# Design review: a minibinder against a GGDEF domain-containing protein

The target was a GGDEF domain-containing protein from [Clostridium] hylemonae.

Target sequence: MEKDRITKTPELRRGECEDDAYVCSDMEIISRELAEEGEIKGAYLQDYMSFRQIYRFVARGLERSKDSAYILLLTLDDQENGSPVLPEDKEELMELLYQVIKSELRSGDAFTQYSSSQYLLMVLSTSGENAVKIGERIRQGFNKVVSYQFELKLNIDSYPMHKVNH

Starting binder: SEEIWRGLDKWERLVEEAERLARDPRSSRREVERAVSKARRQKRFLVRLIARVAMRVEPSPEVERTKKAVKARFYAIIARYYAVKATL

The two are predicted to dock like this:
């Protein structure tokens, strides 16, 4: 009777187990389902809804831990006195900015594209001075790769995370 | 790198094809739009390729000379690209 339960289960789930024991524990299956696939490099891009949920989770943790975290708002603006950048070119510049952000943030940080010209970054366990330094590293990296093509201004604002439920 | 120069050559040819179609009274608007779209896709590829190379190279006088030449060529082609796009 009890062996029938063991032989049926593993192939119906995507978290396959290939161990010699023929049976994976629930935790082995769960651990594989929770794990990220592939190589983990840099900060994790989130859709905005997921970013909001992460923000709320982190903000609650800040209440308990005396830790500090910051939001960076990155805005890609046209120069006021320059020619407007076409939407297709701004899209290409946002793709480049994505690569720079991913390279400069730590794997525990998160970011989202907030609009066609804006990213929000959540930088964890950092001071305000370090958040500004992170922002300046992003600006410098972006300018290094963009200098061939366009005149644009990358605006960076930083805001401390606060407990929202107060 | 030679990949950047080949990419610029391809992009220039795609822009020239779009220009040719735009001047031909027998061409439909859709035909010109498709040619411009092909040129745009090549532009996006070049922008990414140039950025990848720029991130990896160490500064040198030869690198700076090459960057200047690539930039000059890129600007010459993009001006023609924008001009054709503006006819749509």
């Amino acid at each position: 009777m009890e062996k029938d339960r063991i032989t049926k289960t593993p192939e119906l789930r995507r978290g396959e187990c290939e161990d010699d024991a023929y049976v994976c524990s629930d935790m082995e299956i769960i651990s594989r389902e929770l794990a990220e696939e592939g190589e983990i490099k840099g900060a994790y891009l989130q859709d905005y809804m997921s970013f909001r949920q992460i923000y709320r989770f982190v903000a609650r943790g800040l209440e308990r831990s005396k830790d500090s975290a910051y939001i960076l708002l990155l805005t890609l603006d046209d120069q006021e006195n320059g020619s407007p950048v076409l939407p297709e070119d701004k899209e290409e510049l946002m793709e480049l900015l994505y690569q720079v952000i991913k390279s400069e943030l730590r794997s525990g940080d998160a970011f989202t594209q907030y609009s066609s010209s804006q990213y929000l970054l959540m930088v964890l366990s950092t001071s305000g001075e370090n958040a500004v330094k992170i922002g300046e590293r992003i600006r410098q990296g972006f300018n290094k790769v963009v200098s061939y093509q366009f005149e644009l201004k990358l605006n960076i604002d930083s805001y401390p995370m606060h407990k929202v439920n107060h | 790198s030679e990949e950047i120069w080949r990419g610029l050559d391809k992009w220039e040819r795609l822009v020239e094809e779009a220009e040719r179609l735009a001047r031909d009274p027998r061409s439909s608007r859709r035909e010109v739009e498709r040619a411009v779209s092909k040129a745009r896709r090549q532009k996006r590829f070049l922008v990414r390729l140039i950025a990848r190379v720029a991130m990896r190279v160490e500064p040198s006088p030869e690198v700076e000379r090459t960057k200047k030449a690539v930039k000059a060529r890129f600007y010459a082609i993009i001006a023609r690209y924008y001009a054709v796009k503006a006819t749509l």

Every structure and effect on binding described here came from computation, not experiment.

## Helix 2 and the target's 144–149 stretch

The first candidate changed binder alanine 54 to glycine, on helix 2, where the alanine had grazed target Lys144. Predicted binding with this replacement worsened sharply. The complex could not be modelled with confidence. Glycine may have loosened the helix, since so faint a contact hardly explained the loss.

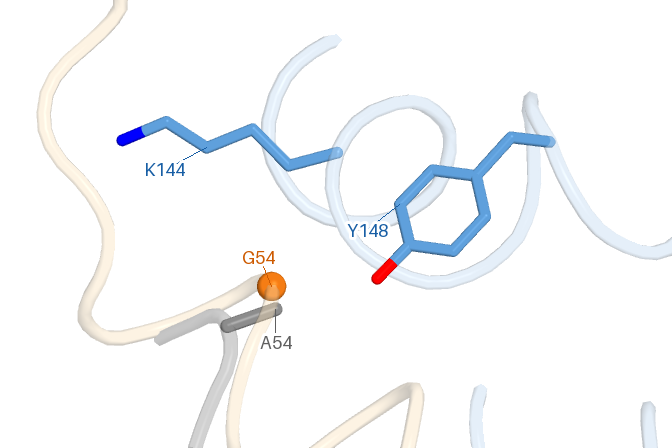
Alanine 54 to glycine near target Lys144 and Tyr148, with the old side chain gray, the new one orange and target residues blue. Throughout, dashed lines are the polar contacts of just the one model drawn; the text follows the consensus of the predictions, so the two can differ.

Binder isoleucine 50 to glycine, on the same helix, removed a side chain with no consistent target contact. In silico, the replacement raised affinity greatly, and this candidate became the parent sequence. The pose shifted, bringing Gly50 just within reach of target Val145, Tyr148 and Gln149. Binder Ile4 met target Tyr148, and the backbone of binder Leu46 hydrogen-bonded to target Gln149, although some contacts with the target's 88–96 helix were lost. The isoleucine had probably obstructed a closer fit.

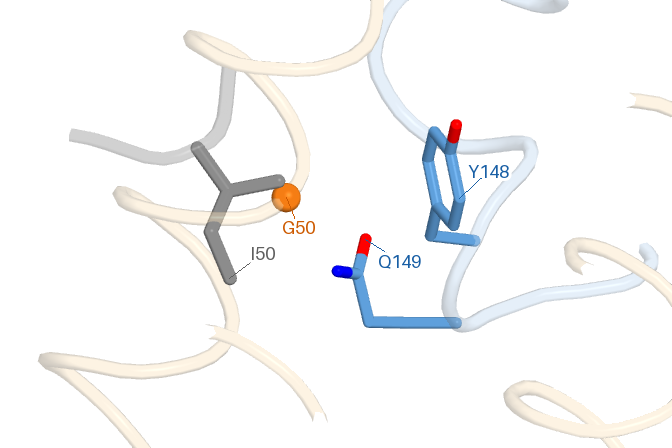
Isoleucine 50 to glycine, with target Tyr148 and Gln149.

## Helix 2 and the target's acidic helix

Binder arginine 40 to tyrosine replaced a residue lying against target Glu88. Predicted engagement of the target waned, and the parent sequence stayed. Tyrosine still rested on Glu88, so the likelier cost was the loss of positive charge beside an acidic surface.

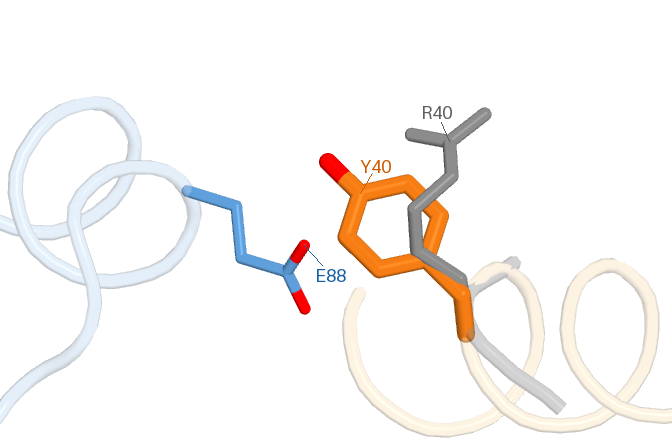
Arginine 40 to tyrosine, with target Glu88.

Binder arginine 48 to glutamate reversed a charge that had formed salt bridges with target Glu92 and Glu95. Modelled binding worsened, and the replacement was dropped. Glu48 found no lasting partner, and binder Val47 lost its packing on target Glu92 and Phe150. The target's glutamates presumably repelled the new carboxylate.

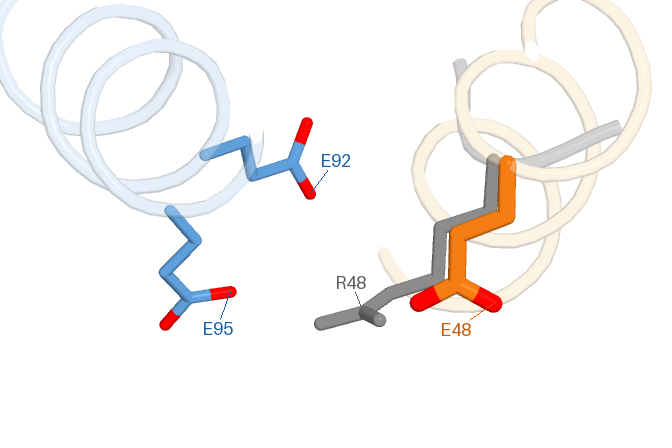
Arginine 48 to glutamate, with target Glu92 and Glu95.

## Across the helix 2 and helix 3 face

One candidate combined binder alanine 51 to arginine with lysine 85 to aspartate. Ala51, on helix 2, had packed against target Val145, while Lys85, on helix 3, had paired with target Glu88. In silico, affinity fell steeply, and neither replacement was kept. No reliable pose emerged. Arginine may have crowded a greasy patch, or aspartate repelled Glu88, but their effects could not be separated.

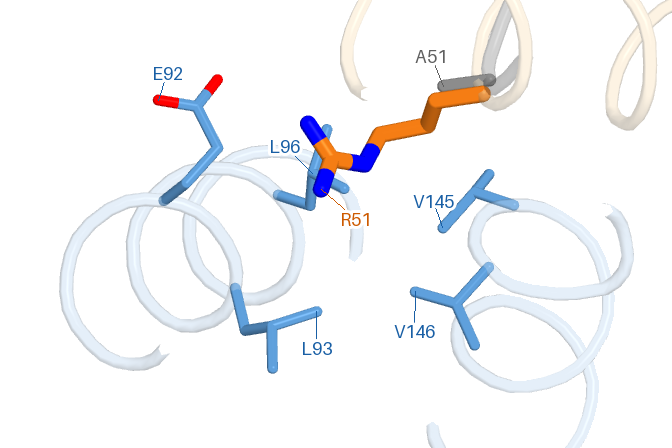
Alanine 51 to arginine, laid onto the parent sequence's pose, with target Glu92, Leu93, Leu96, Val145 and Val146.

Binder valine 57 to glutamate came with tyrosine 75 to glutamine. Val57, in a loop, had brushed target Tyr148; Tyr75, on helix 3, had lain on target Phe150 and hydrogen-bonded to the Glu151 backbone. Computed engagement intensified, and both replacements entered the parent sequence. Glu57 packed against Tyr148 and hydrogen-bonded to it, while Gln75 reached target Glu80 and bonded to the Gln149 backbone. Either polar side chain could have supplied the gain by suiting these target loops.

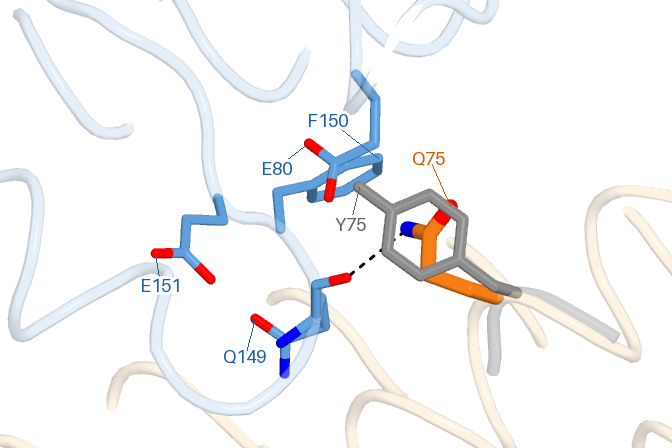
Tyrosine 75 to glutamine, with target Glu80, Gln149, Phe150 and Glu151.

Binder alanine 51 to phenylalanine accompanied lysine 71 to serine. Ala51 had touched target Val145. Lys71, on helix 3, had stretched along target Tyr148, Gln149 and Phe150 to a salt bridge with Glu151. Predicted binding worsened greatly, and the pair was discarded. Phe51 reached target Leu96 as well as Val145. Ser71 kept a backbone bond to Tyr148 and added a bond to the Gln149 backbone, but lost the packing and salt bridge. That loss, excess bulk at 51, or both could have been responsible.

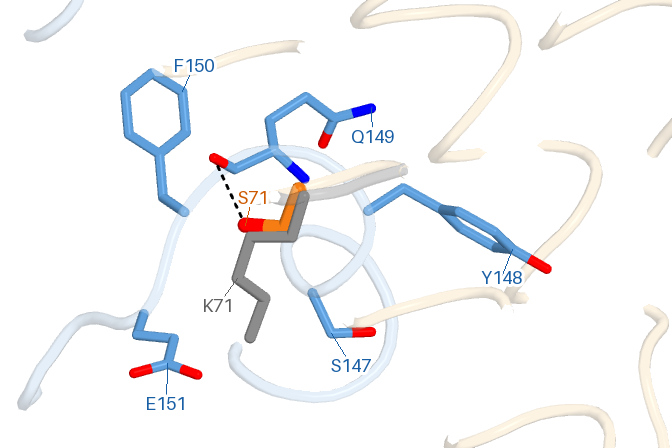
Lysine 71 to serine, with target Ser147, Tyr148, Gln149, Phe150 and Glu151.

## Around the target's loops

Binder leucine 46 to tyrosine altered a helix 2 residue whose backbone had hydrogen-bonded to target Gln149. In silico, affinity was essentially unaltered, and leucine stayed. Tyr46 packed on Gln149 and bonded to the target's Tyr148 backbone, but binder Lys71 lost its own bond there. Gains and losses apparently cancelled.

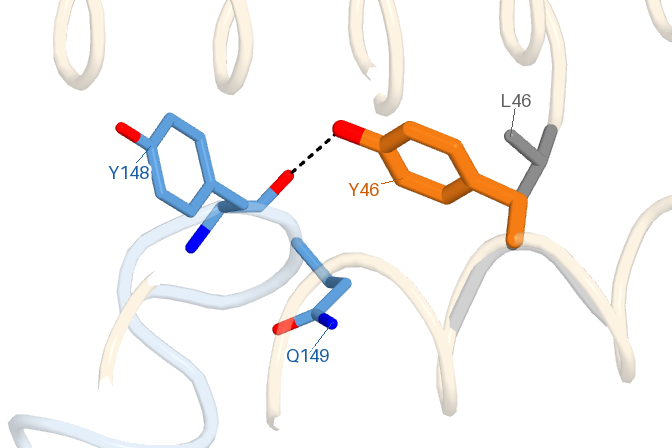
Leucine 46 to tyrosine, with target Tyr148 and Gln149.

Binder isoleucine 78 to arginine, on helix 3, replaced a side chain resting on target Phe150. Predicted engagement intensified, and the replacement joined the parent sequence. Arg78 formed salt bridges with target Glu80 and Asp89. Nearby pairings rearranged: binder Arg40 gained bridges to target Glu88 and Glu91, and binder Lys43 took over the bridge to target Glu92 from binder Arg44 and Arg48. A long cation between acidic residues was probably worth more than the hydrophobic contact it displaced.

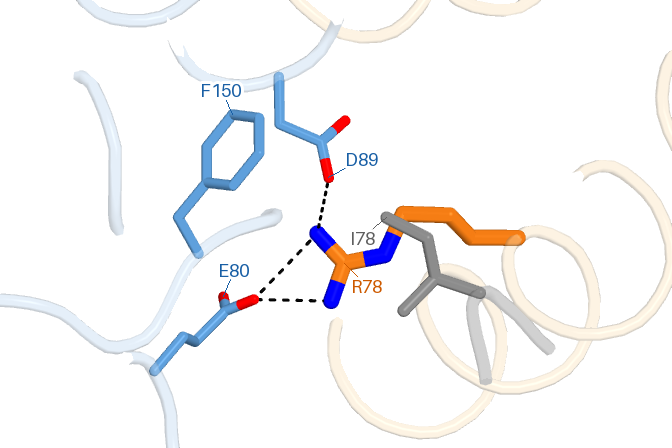
Isoleucine 78 to arginine, with target Glu80, Asp89 and Phe150.

Binder valine 70 to leucine enlarged a helix 3 side chain that had packed on target Tyr148. Modelled binding held, and valine was retained. Leucine made the same contact, while binder Lys71 lost its backbone bond to Tyr148. Either aliphatic residue seemed adequate against the ring.

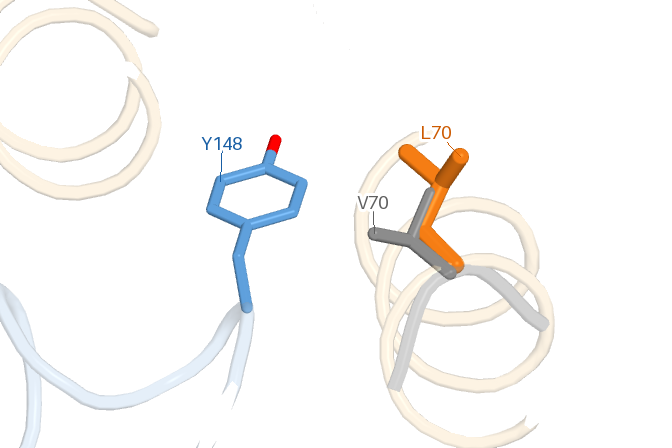
Valine 70 to leucine, with target Tyr148.

Binder leucine 46 to phenylalanine was paired with glutamate 57 to aspartate. Leu46 had only skimmed target Gln149, and Glu57 had both packed on and hydrogen-bonded to target Tyr148. In silico, affinity stayed about level, so neither was adopted. Phe46 settled against Gln149, while the shorter Asp57 kept the hydrogen bond without the packing. These small changes may have offset each other.

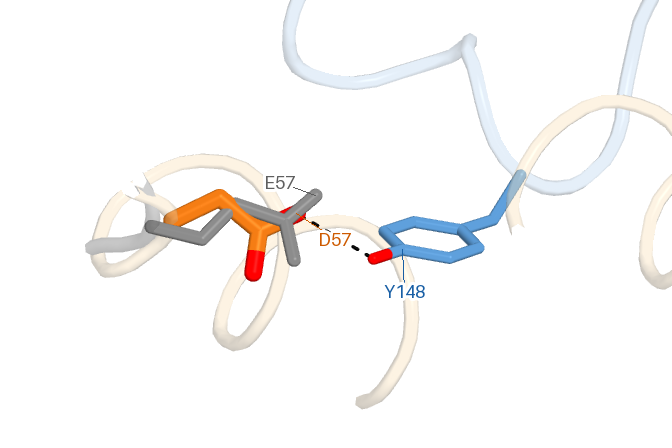
Glutamate 57 to aspartate, with target Tyr148.

## The edges of the interface

Binder methionine 55 to leucine altered a helix 2 contact with target Val145. Predicted engagement persisted unchanged, and methionine stayed. Leucine covered Val145 too, suggesting that this contact did not depend on methionine's particular shape.

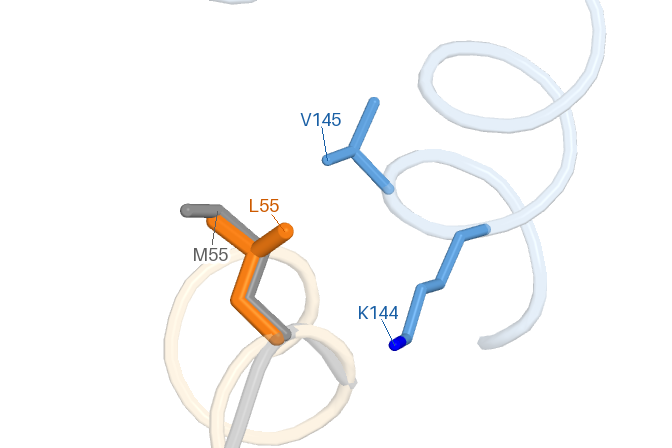
Methionine 55 to leucine, with target Lys144 and Val145.

Binder tyrosine 81 to glutamine, on helix 3, removed a ring that had lain against target Glu88 and hydrogen-bonded to it. Computed binding held, and the parent sequence was kept. Gln81 scarcely reached Glu88, while binder Lys71 gained packing on target Ser147 and binder Gln75 bonded to target Asn81. Either these compensated, or the tyrosine had contributed little.

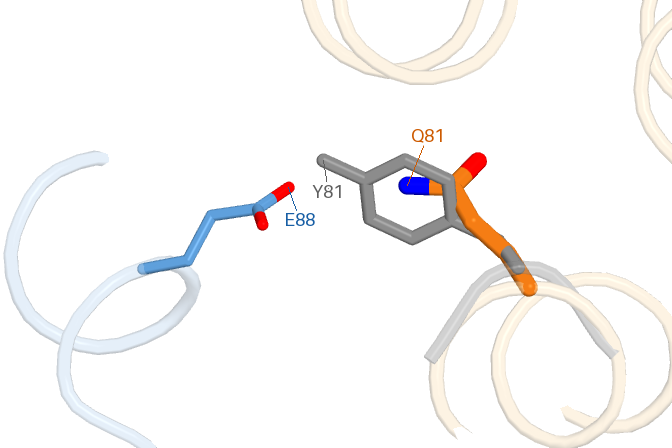
Tyrosine 81 to glutamine, with target Glu88.

Binder arginine 40 to lysine shortened a side chain that by then bridged to target Glu88 and Glu91. In silico, affinity was about the same, and arginine remained. Lysine lay on Glu88 without the salt bridges. Considering the earlier tyrosine, positive charge here seemed to matter more than any particular pairing.

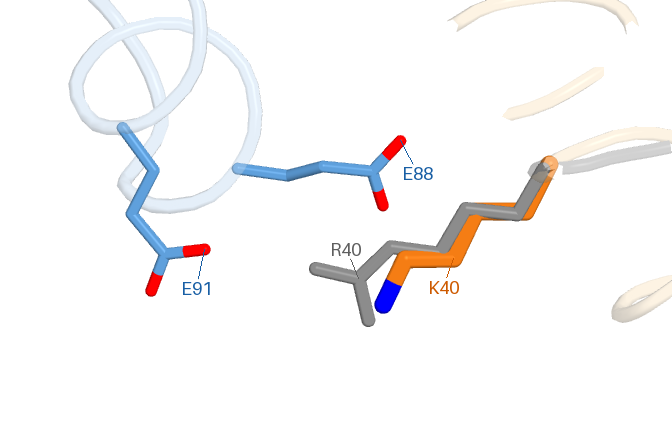
Arginine 40 to lysine, with target Glu88 and Glu91.

Binder methionine 55 to tyrosine put an aromatic ring where methionine had packed on target Val145. Modelled engagement persisted essentially unchanged, and the replacement was not carried forward. Tyr55 gave up that packing and hydrogen-bonded through its backbone to target Lys144, while binder Ala51 reached target Leu96. The position appeared tolerant of varied large side chains.

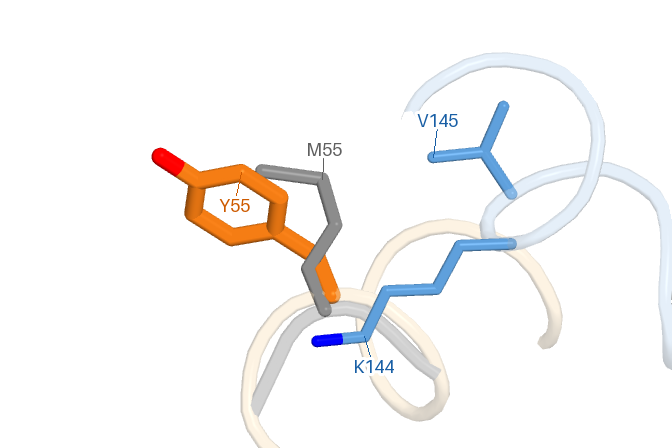
Methionine 55 to tyrosine, with target Lys144 and Val145.

## What the predictions favor

The best design carried isoleucine 50 to glycine, valine 57 to glutamate, tyrosine 75 to glutamine and isoleucine 78 to arginine. It had a confidently modelled interface and far better predicted binding than the start.

Final binder: SEEIWRGLDKWERLVEEAERLARDPRSSRREVERAVSKARRQKRFLVRLGARVAMREEPSPEVERTKKAVKARFQAIRARYYAVKATL

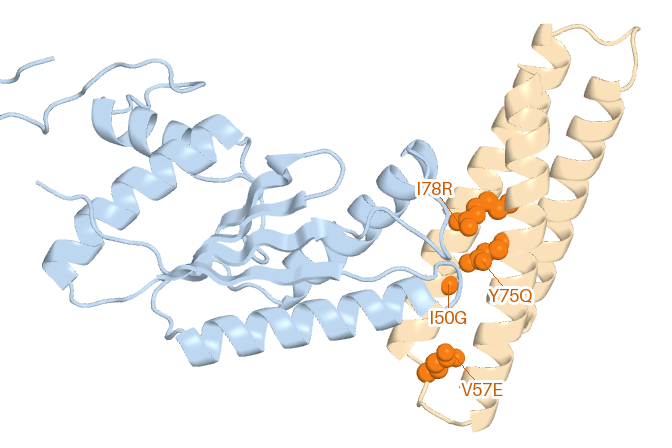
The final complex, with the target pale blue, the binder pale orange and side chains that differ from the start as orange spheres.

The predictions favored positive charge facing the target's Glu80, Glu88, Asp89, Glu91, Glu92 and Glu95. Replacements supported arginine at binder positions 48 and 78, and arginine or lysine at 40. Binder Lys43, Arg44 and Lys85 also formed salt bridges, but were never varied alone.

They also favored a close fit to the target's 144–151 stretch, with glycine at binder position 50 and alanine at 54. Binder Ile4, Val53, Val70 and Lys71 packed around target Tyr148, and binder Val47 covered target Leu96 and Phe150. Glutamate at binder position 57 and glutamine at 75 supplied hydrogen bonds, though their benefit was seen only together. Binder positions 46, 55, 70 and 81 tolerated the alternatives tried.

The predictions argued against isoleucine at binder position 50, glycine at 54, tyrosine at 40 and negative charge at 48. Bulk at 51, aspartate at 85 and serine at 71 also warranted caution, although each fared badly only as part of a pair.